User: The target is the ApaG domain from Martelella.

Target sequence: MLFCARTRDIEVKVEPLFQTDLSRPQDNCYVWSCSVEVINHGDRRICIVARHWHAADEFGLVRDFGDSATVIGQPVLDPGQHFQYRSAGPLKTPSGVMFGHCLMQMEDGELLEIALPGCSLDSPYAGHRMN

Starting minibinder: HLTPLEREIRRYQEMVLVLQGQIDEVNEAMAADPGGPDYADLEARRRELQSEKREKVAKLKALIKENAA

Folding the sequences together gives this model.
């Protein structure tokens, strides 16, 4: 399922994909891979300075979701450009949510916080686990 | 230019993070004085915060699913 959010002229699209081969339900390990695309619809160059993803499971345990931001650097997007990356991480329950924000710097030095879309993570095992 | 539902989702996201921060503060206080006179009260407070956080996360998930439908 594709989740989208827009802040001013910046659009973020996220597609969470459950990783059956990496998941171990018997060990309460449910791995997700998320494809993230950032699109600059505006007329100014932006630099993605920081990314903060949070994942919450069915028990309410909140942790920073795996993010390869240190590997991908701080990408620069000219008007009309796209940037795409992949992030991965486990949950301890069959379902959960993701959300977060991204800090961007505009070419004039202005800092802008944009929302990453809220995502519902529903593995094939969702609905079989009760608290 | 957020819809009412999108604003509610953002509000619940913030509540979850605030509750997590409060739990972190309680955990720090318990770690700083193990066996101190306030330990039992701090444990009770942590249980309350964890329960509230779990409830907000469940609502947040429901709101996100509603918005995607």
């Amino acid at each position: 399922m594709l989740f989208c959010a827009r802040t001013r002229d910046i659009e973020v699209k996220v597609e969470p994909l459950f990783q059956t081969d990496l998941s171990r339900p018997q060990d309460n390990c449910y791995v997700w891979s998320c494809s993230v695309e950032v699109i600059n619809h505006g007329d100014r160059r932006i630099c993605i300075v920081a990314r903060h993803w949070h994942a919450a499971d069915e028990f309410g345990l909140v942790r920073d979701f795996g993010d390869s931001a240190t590997v991908i650097g701080q990408p620069v997007l000219d008007p009309g450009q796209h940037f795409q990356y992949r992030s991965a991480g486990p949950l301890k329950t069959p379902s959960g949510v993701m959300f977060g924000h991204c800090l961007m710097q505009m070419e004039d030095g202005e800092l802008l916080e944009i929302a990453l879309p809220g995502c519902s993570l529903d593995s094939p095992y969702a609905g079989h686990r009760m608290n | 230019h957020l819809t009412p539902l999108e604003r509610e989702i953002r509000r619940y996201q913030e509540m979850v993070l605030v509750l997590q921060g409060q739990i972190d503060e309680v955990n720090e206080a318990m770690a700083a004085d193990p066996g101190g006179p306030d330990y039992a009260d701090l444990e009770a407070r942590r249980r309350e915060l964890q329960s509230e956080k779990r409830e907000k996360v469940a609502k947040l998930k429901a709101l996100i699913k509603e918005n995607a439908a």

All structures and outcomes here are computed, not measured. How does a candidate with the binder replacements Gln13Tyr, Leu17Trp and Arg54Leu fare?

Reply: It ranks far lower than the start. Originally, Gln13 and Leu17 on helix 1 touch target Phe99, Leu17 also meets target His54, and Arg54 on helix 2 lies against target Phe59. The candidate has no reliable pose; two larger rings may crowd the interface.

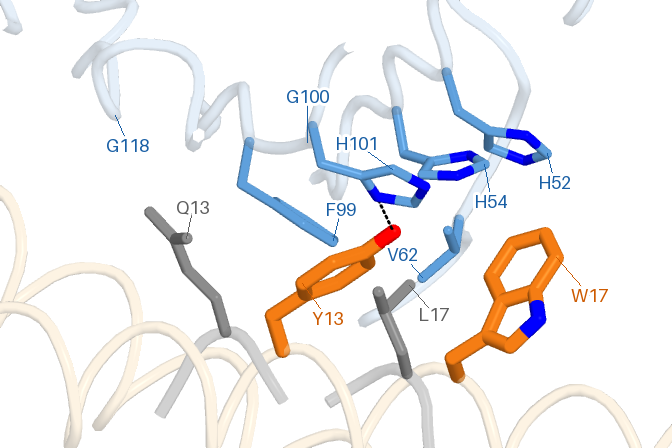
Gln13Tyr and Leu17Trp near target His54 and Phe99, with old side chains gray, new ones orange and target residues blue. Each close-up shows one of several predicted models, with close polar atoms joined by dashes; the description keeps to bonds found in a majority of the models.

User: What about Gln13Leu alone?

Reply: Predicted affinity falls sharply. Gln13 rests against target Phe99, but with leucine the binder's placement is uncertain. Leucine ordinarily suits an aromatic neighbor, so the contacts don't explain this.

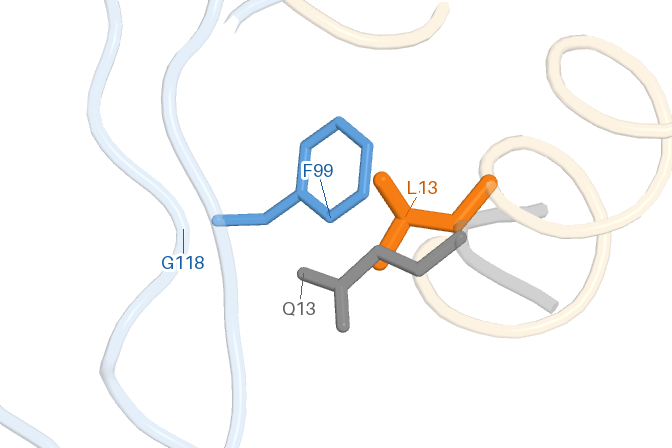
Gln13Leu near target Phe99 and Gly118.

User: And Leu17Asn with Ile64Met?

Reply: The calculation strongly disfavors the pair and finds no dependable pose. Leu17 covers target His54 and Phe99, while Ile64 on helix 2 meets target Val97, Gly118, Cys119 and Ser120. Polar asparagine or flexible methionine could undermine that packing.

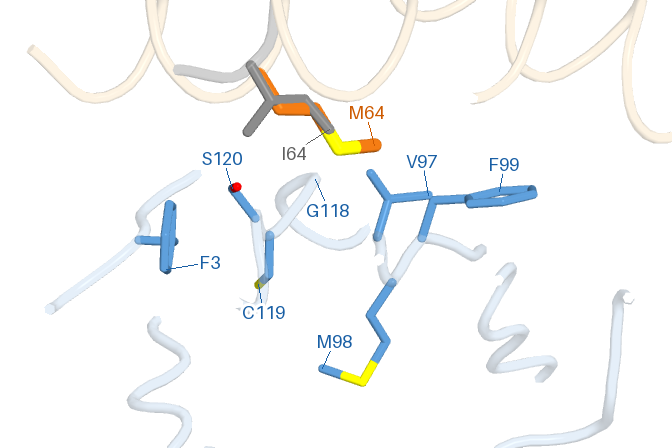
Ile64Met near target Val97, Cys119 and Ser120.

User: How do Val16Ala and Lys65Tyr do?

Reply: They rank far worse, leaving the binding geometry unresolved. Alanine offers target Phe99 less surface than valine, and tyrosine cannot reproduce the salt bridge from helix 2's Lys65 to target Asp122. Either could matter.

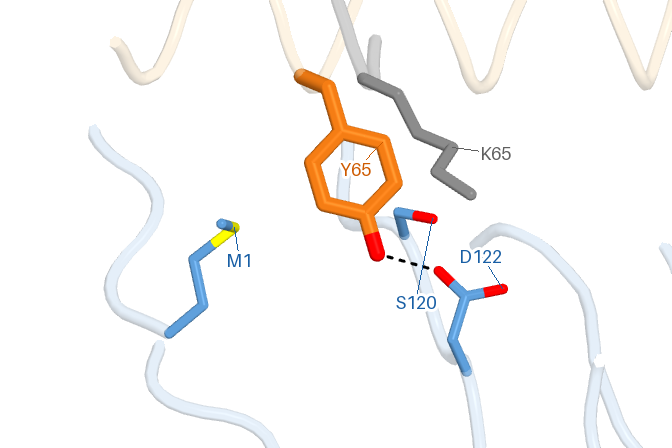
Lys65Tyr near target Ser120 and Asp122.

User: What does Ile64Thr do?

Reply: It ranks lower. Threonine touches the same target residues as isoleucine, but binder Lys61 loses hydrogen bonds to target Ser120 and the backbones of Gly96 and Leu121. Despite some added packing nearby, a hydroxyl may suit this largely nonpolar patch poorly.

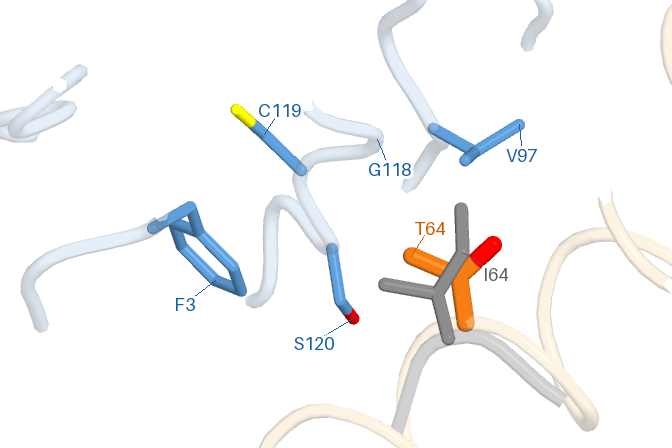
Ile64Thr near target Val97, Gly118 and Cys119.

User: And Val16Tyr?

Reply: This is expected to be a weaker binder. Valine on helix 1 touches target Phe99, whereas the tyrosine candidate cannot be placed reliably. The ring may be too bulky.

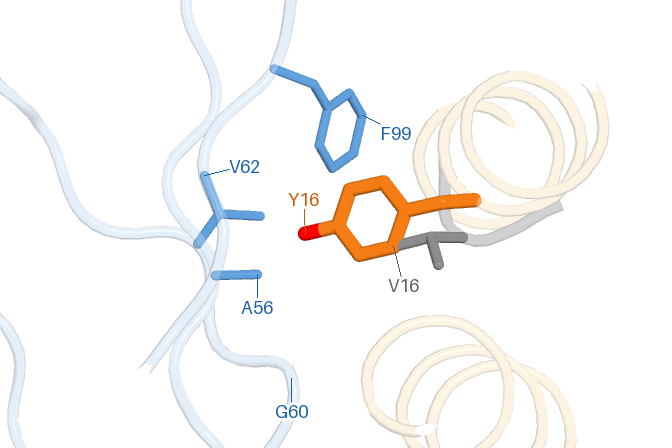
Val16Tyr near target Val62 and Phe99.

User: What about Gln13Glu, Val16Ile and Ile64Val together?

Reply: Predicted affinity rises, and this becomes the current lead. Glu13 and Ile16 both retain contact with target Phe99. Val64 gives up target Val97, which binder Leu60 now reaches, and binder Ala68 gains target Met1. Binder Lys61 loses its hydrogen bond to target Gly96. These modest changes of shape may improve the fit, though none can be credited alone.

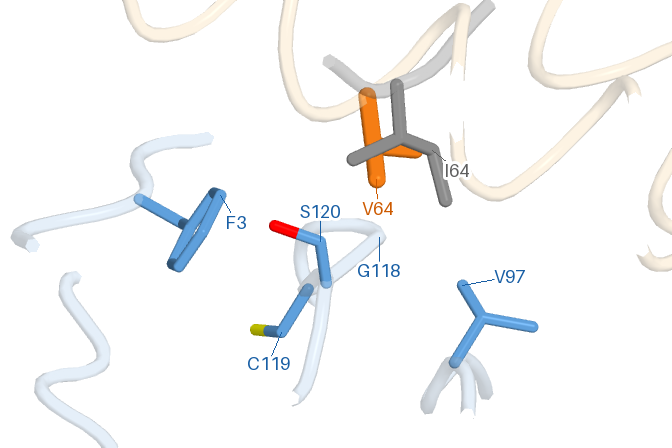
Ile64Val near target Phe3, Val97 and Cys119.

User: On that lead, how do Leu17His and Lys61Val fare?

Reply: They rank far lower, with no trustworthy pose. Histidine brings polarity to leucine's place beside target His54 and Phe99, while valine removes the charge on helix 2 that pairs Lys61 with target Asp122. Both are plausible costs.

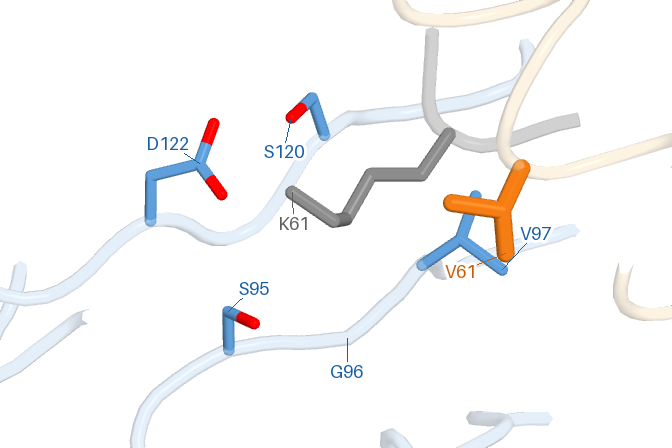
Lys61Val near target Ser120 and Asp122.

User: And Arg54Pro?

Reply: The calculation favors it, so it joins the current lead. Proline lies against target Phe59 just as arginine does. Its compact nonpolar ring may suit that aromatic surface, but proline often strains helices, and the unchanged contacts leave the gain unexplained.

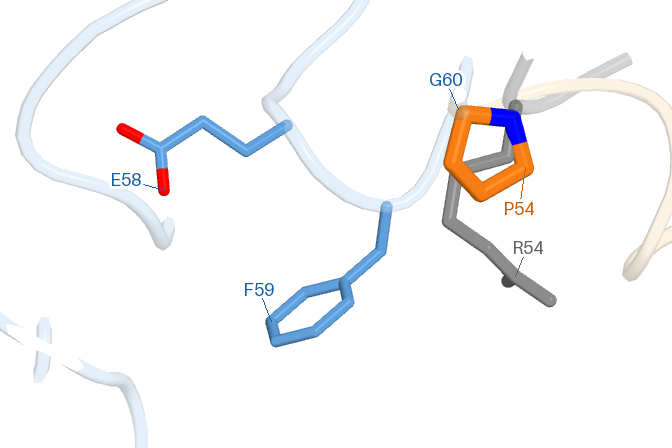
Arg54Pro near target Glu58, Phe59 and Gly60.

User: What happens with Pro54Asp and Lys61Glu?

Reply: Predicted affinity drops steeply, and no convincing arrangement emerges. Aspartate puts a charge where proline meets target Phe59, and glutamate reverses the charge facing target Asp122. Repulsion is plausible, though the two effects aren't separated.

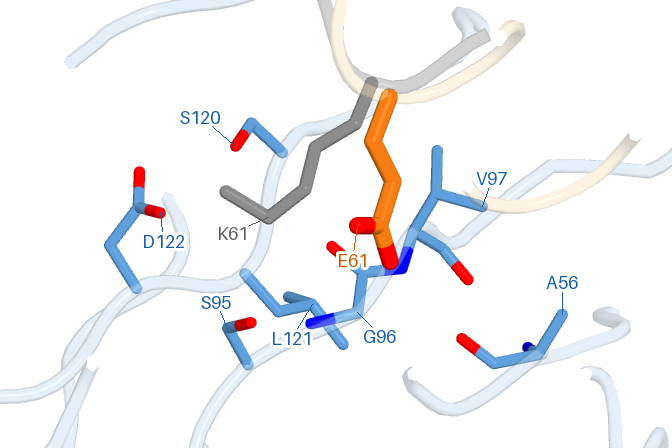
Lys61Glu, laid onto the earlier design's pose, near target Ser120 and Asp122.

User: How about Val57Glu?

Reply: It ranks far worse. Val57 on helix 2 sits against target Ala56, and the glutamate candidate has no settled pose. A longer, charged side chain probably fits badly against that small nonpolar residue.

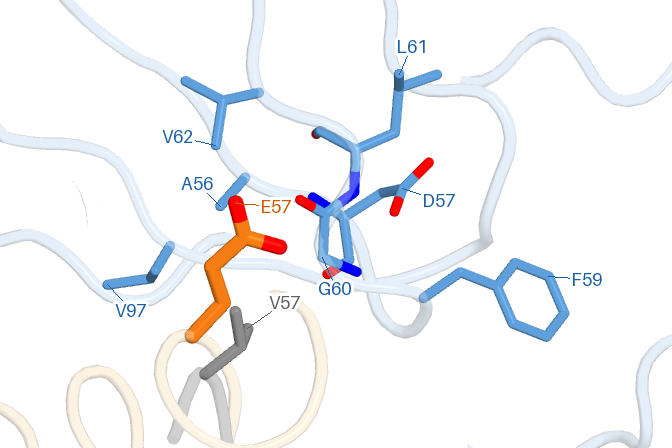
Val57Glu, laid onto the earlier design's pose, near target Ala56 and Asp57.

User: And Val57Ser?

Reply: The calculation disfavors it. Serine exchanges packing against target Ala56 for a hydrogen bond to the backbone of target Asp57. That bond apparently fails to repay the lost nonpolar contact.

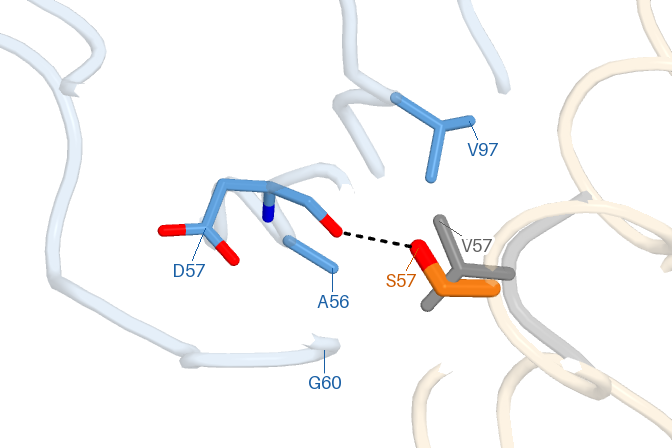
Val57Ser near target Ala56 and Asp57.

User: What do Glu13Lys, Gln20Phe and Val57Trp do together?

Reply: A much weaker binder is expected. Lys13 keeps target Phe99, position 20 on helix 1 moves from target Val62 to Gly60, and Trp57 reaches beyond target Ala56 to Asp57, Glu58, Gly96 and Val97. The binder shifts, separating its Ile16 from target Phe99 and its Leu17 from target His54. Added bulk may be displacing helix 1.

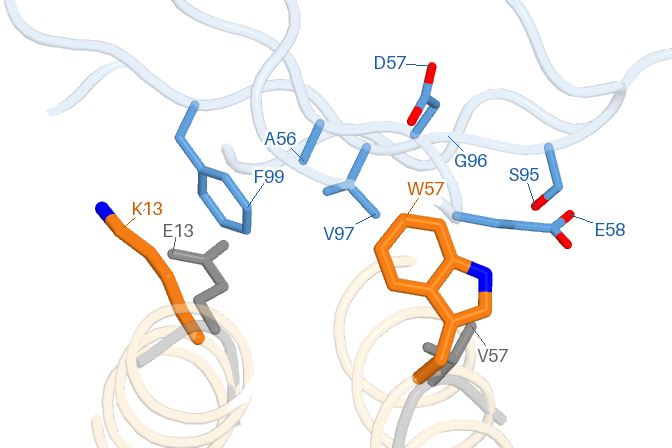
Val57Trp and Glu13Lys near target Ala56 and Phe99, with the old binder laid onto the new pose.

User: What about Leu17Phe, Gln20Glu and Gln50Met?

Reply: This candidate ranks much lower. Phe17 and Glu20 keep their predecessors' target partners, and position 50 on helix 2 makes no consistent contact either way. Binder Ile16 loses target Phe99, perhaps crowded by Phe17, although a charge beside target Val62 could also hurt.

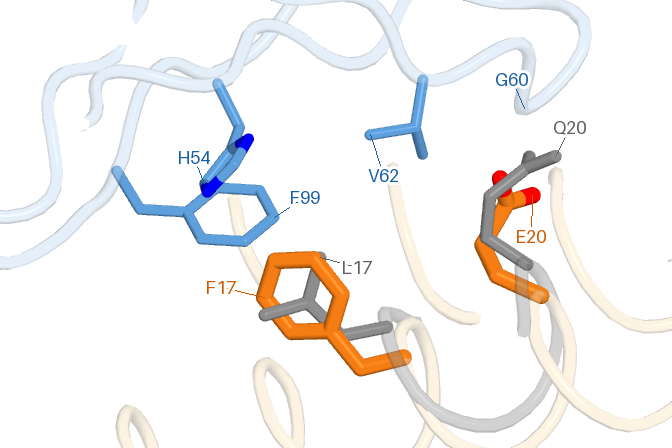
Leu17Phe and Gln20Glu near target His54, Val62 and Phe99.

User: And Val64Tyr?

Reply: The ranking is essentially unchanged, so the current lead keeps valine. Tyrosine gains target Val97 and loses Ser120. Binder Val57 and Lys61 also gain target Val97, but other packing disappears, including binder Ile16 against target Phe99. The changes may cancel out.

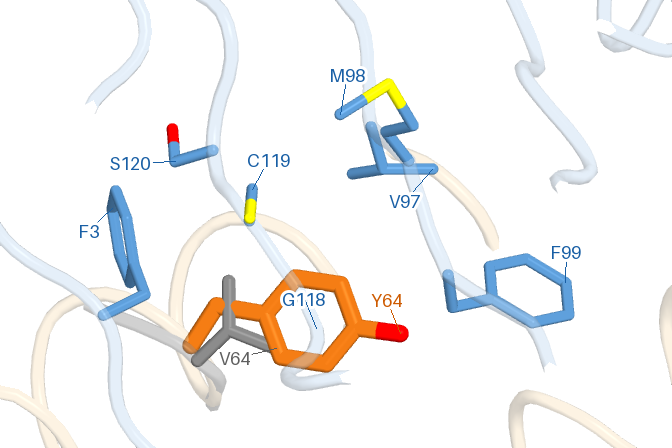
Val64Tyr near target Val97, Gly118 and Cys119.

User: How do Glu28Ala and Lys61His fare?

Reply: They rank higher, and both are carried forward. His61 replaces lysine's salt bridge to target Asp122 with a hydrogen bond, and touches target Val97 instead of Ser95 and Gly96. It still meets target Ser120, without lysine's hydrogen bond there. Position 28 on helix 1 has no lasting target contact before or after, so histidine seems the likelier contributor, though it isn't tested alone.

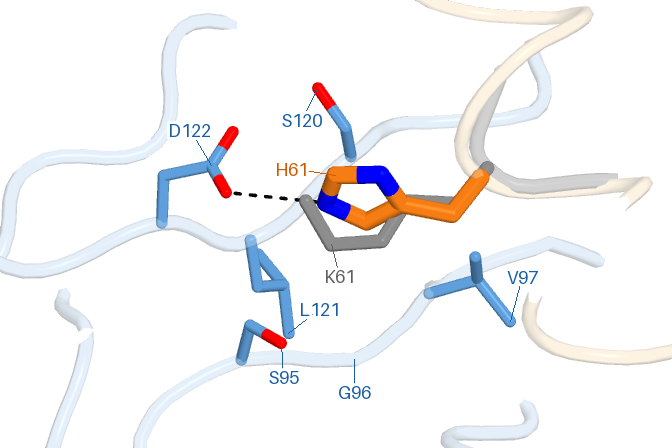
Lys61His near target Val97, Ser120 and Asp122.

User: Which design is best overall?

Reply: That candidate, which ranks far above the start and has a confidently predicted interface. It carries Gln13Glu, Val16Ile, Glu28Ala, Arg54Pro, Lys61His and Ile64Val.

Final sequence: HLTPLEREIRRYEEMILVLQGQIDEVNAAMAADPGGPDYADLEARRRELQSEKPEKVAKLHALVKENAA

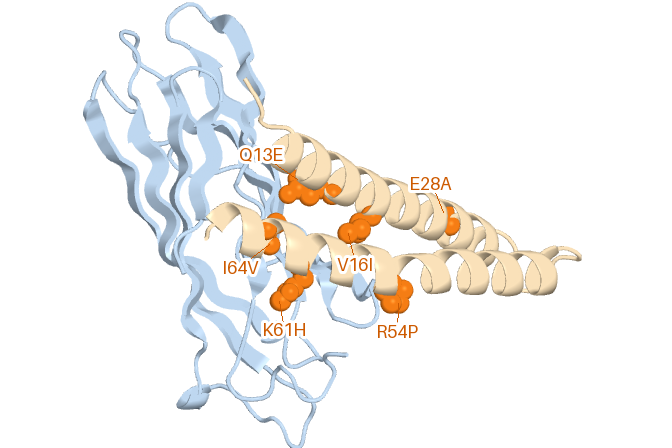
The final complex, with the target pale blue, the binder pale orange and side chains that differ from the start as orange spheres.

User: What does this target want from a binder?

Reply: The predictions favor moderately sized side chains on helix 1: Glu13, Ile16 and Leu17 around target Phe99, and Gln20 against target Val62. On helix 2, they favor compact nonpolar residues, with Pro54 on target Phe59, Val57 on target Ala56, Leu60 on target Val97 and Phe99, and Val64 along target Gly118 to Ser120.

Polar contacts complete the modelled interface. Binder Lys53 bonds to the backbone of target Gly60, while target Asp122 takes a hydrogen bond from binder His61 and a salt bridge from binder Lys65.

The predictions disfavor leucine at binder position 13, tyrosine at 16, serine or glutamate at 57, and threonine at 64, where tyrosine is tolerated. Replacing Leu17, or putting valine or glutamate at 61, also looks risky, though that evidence comes only from combined replacements.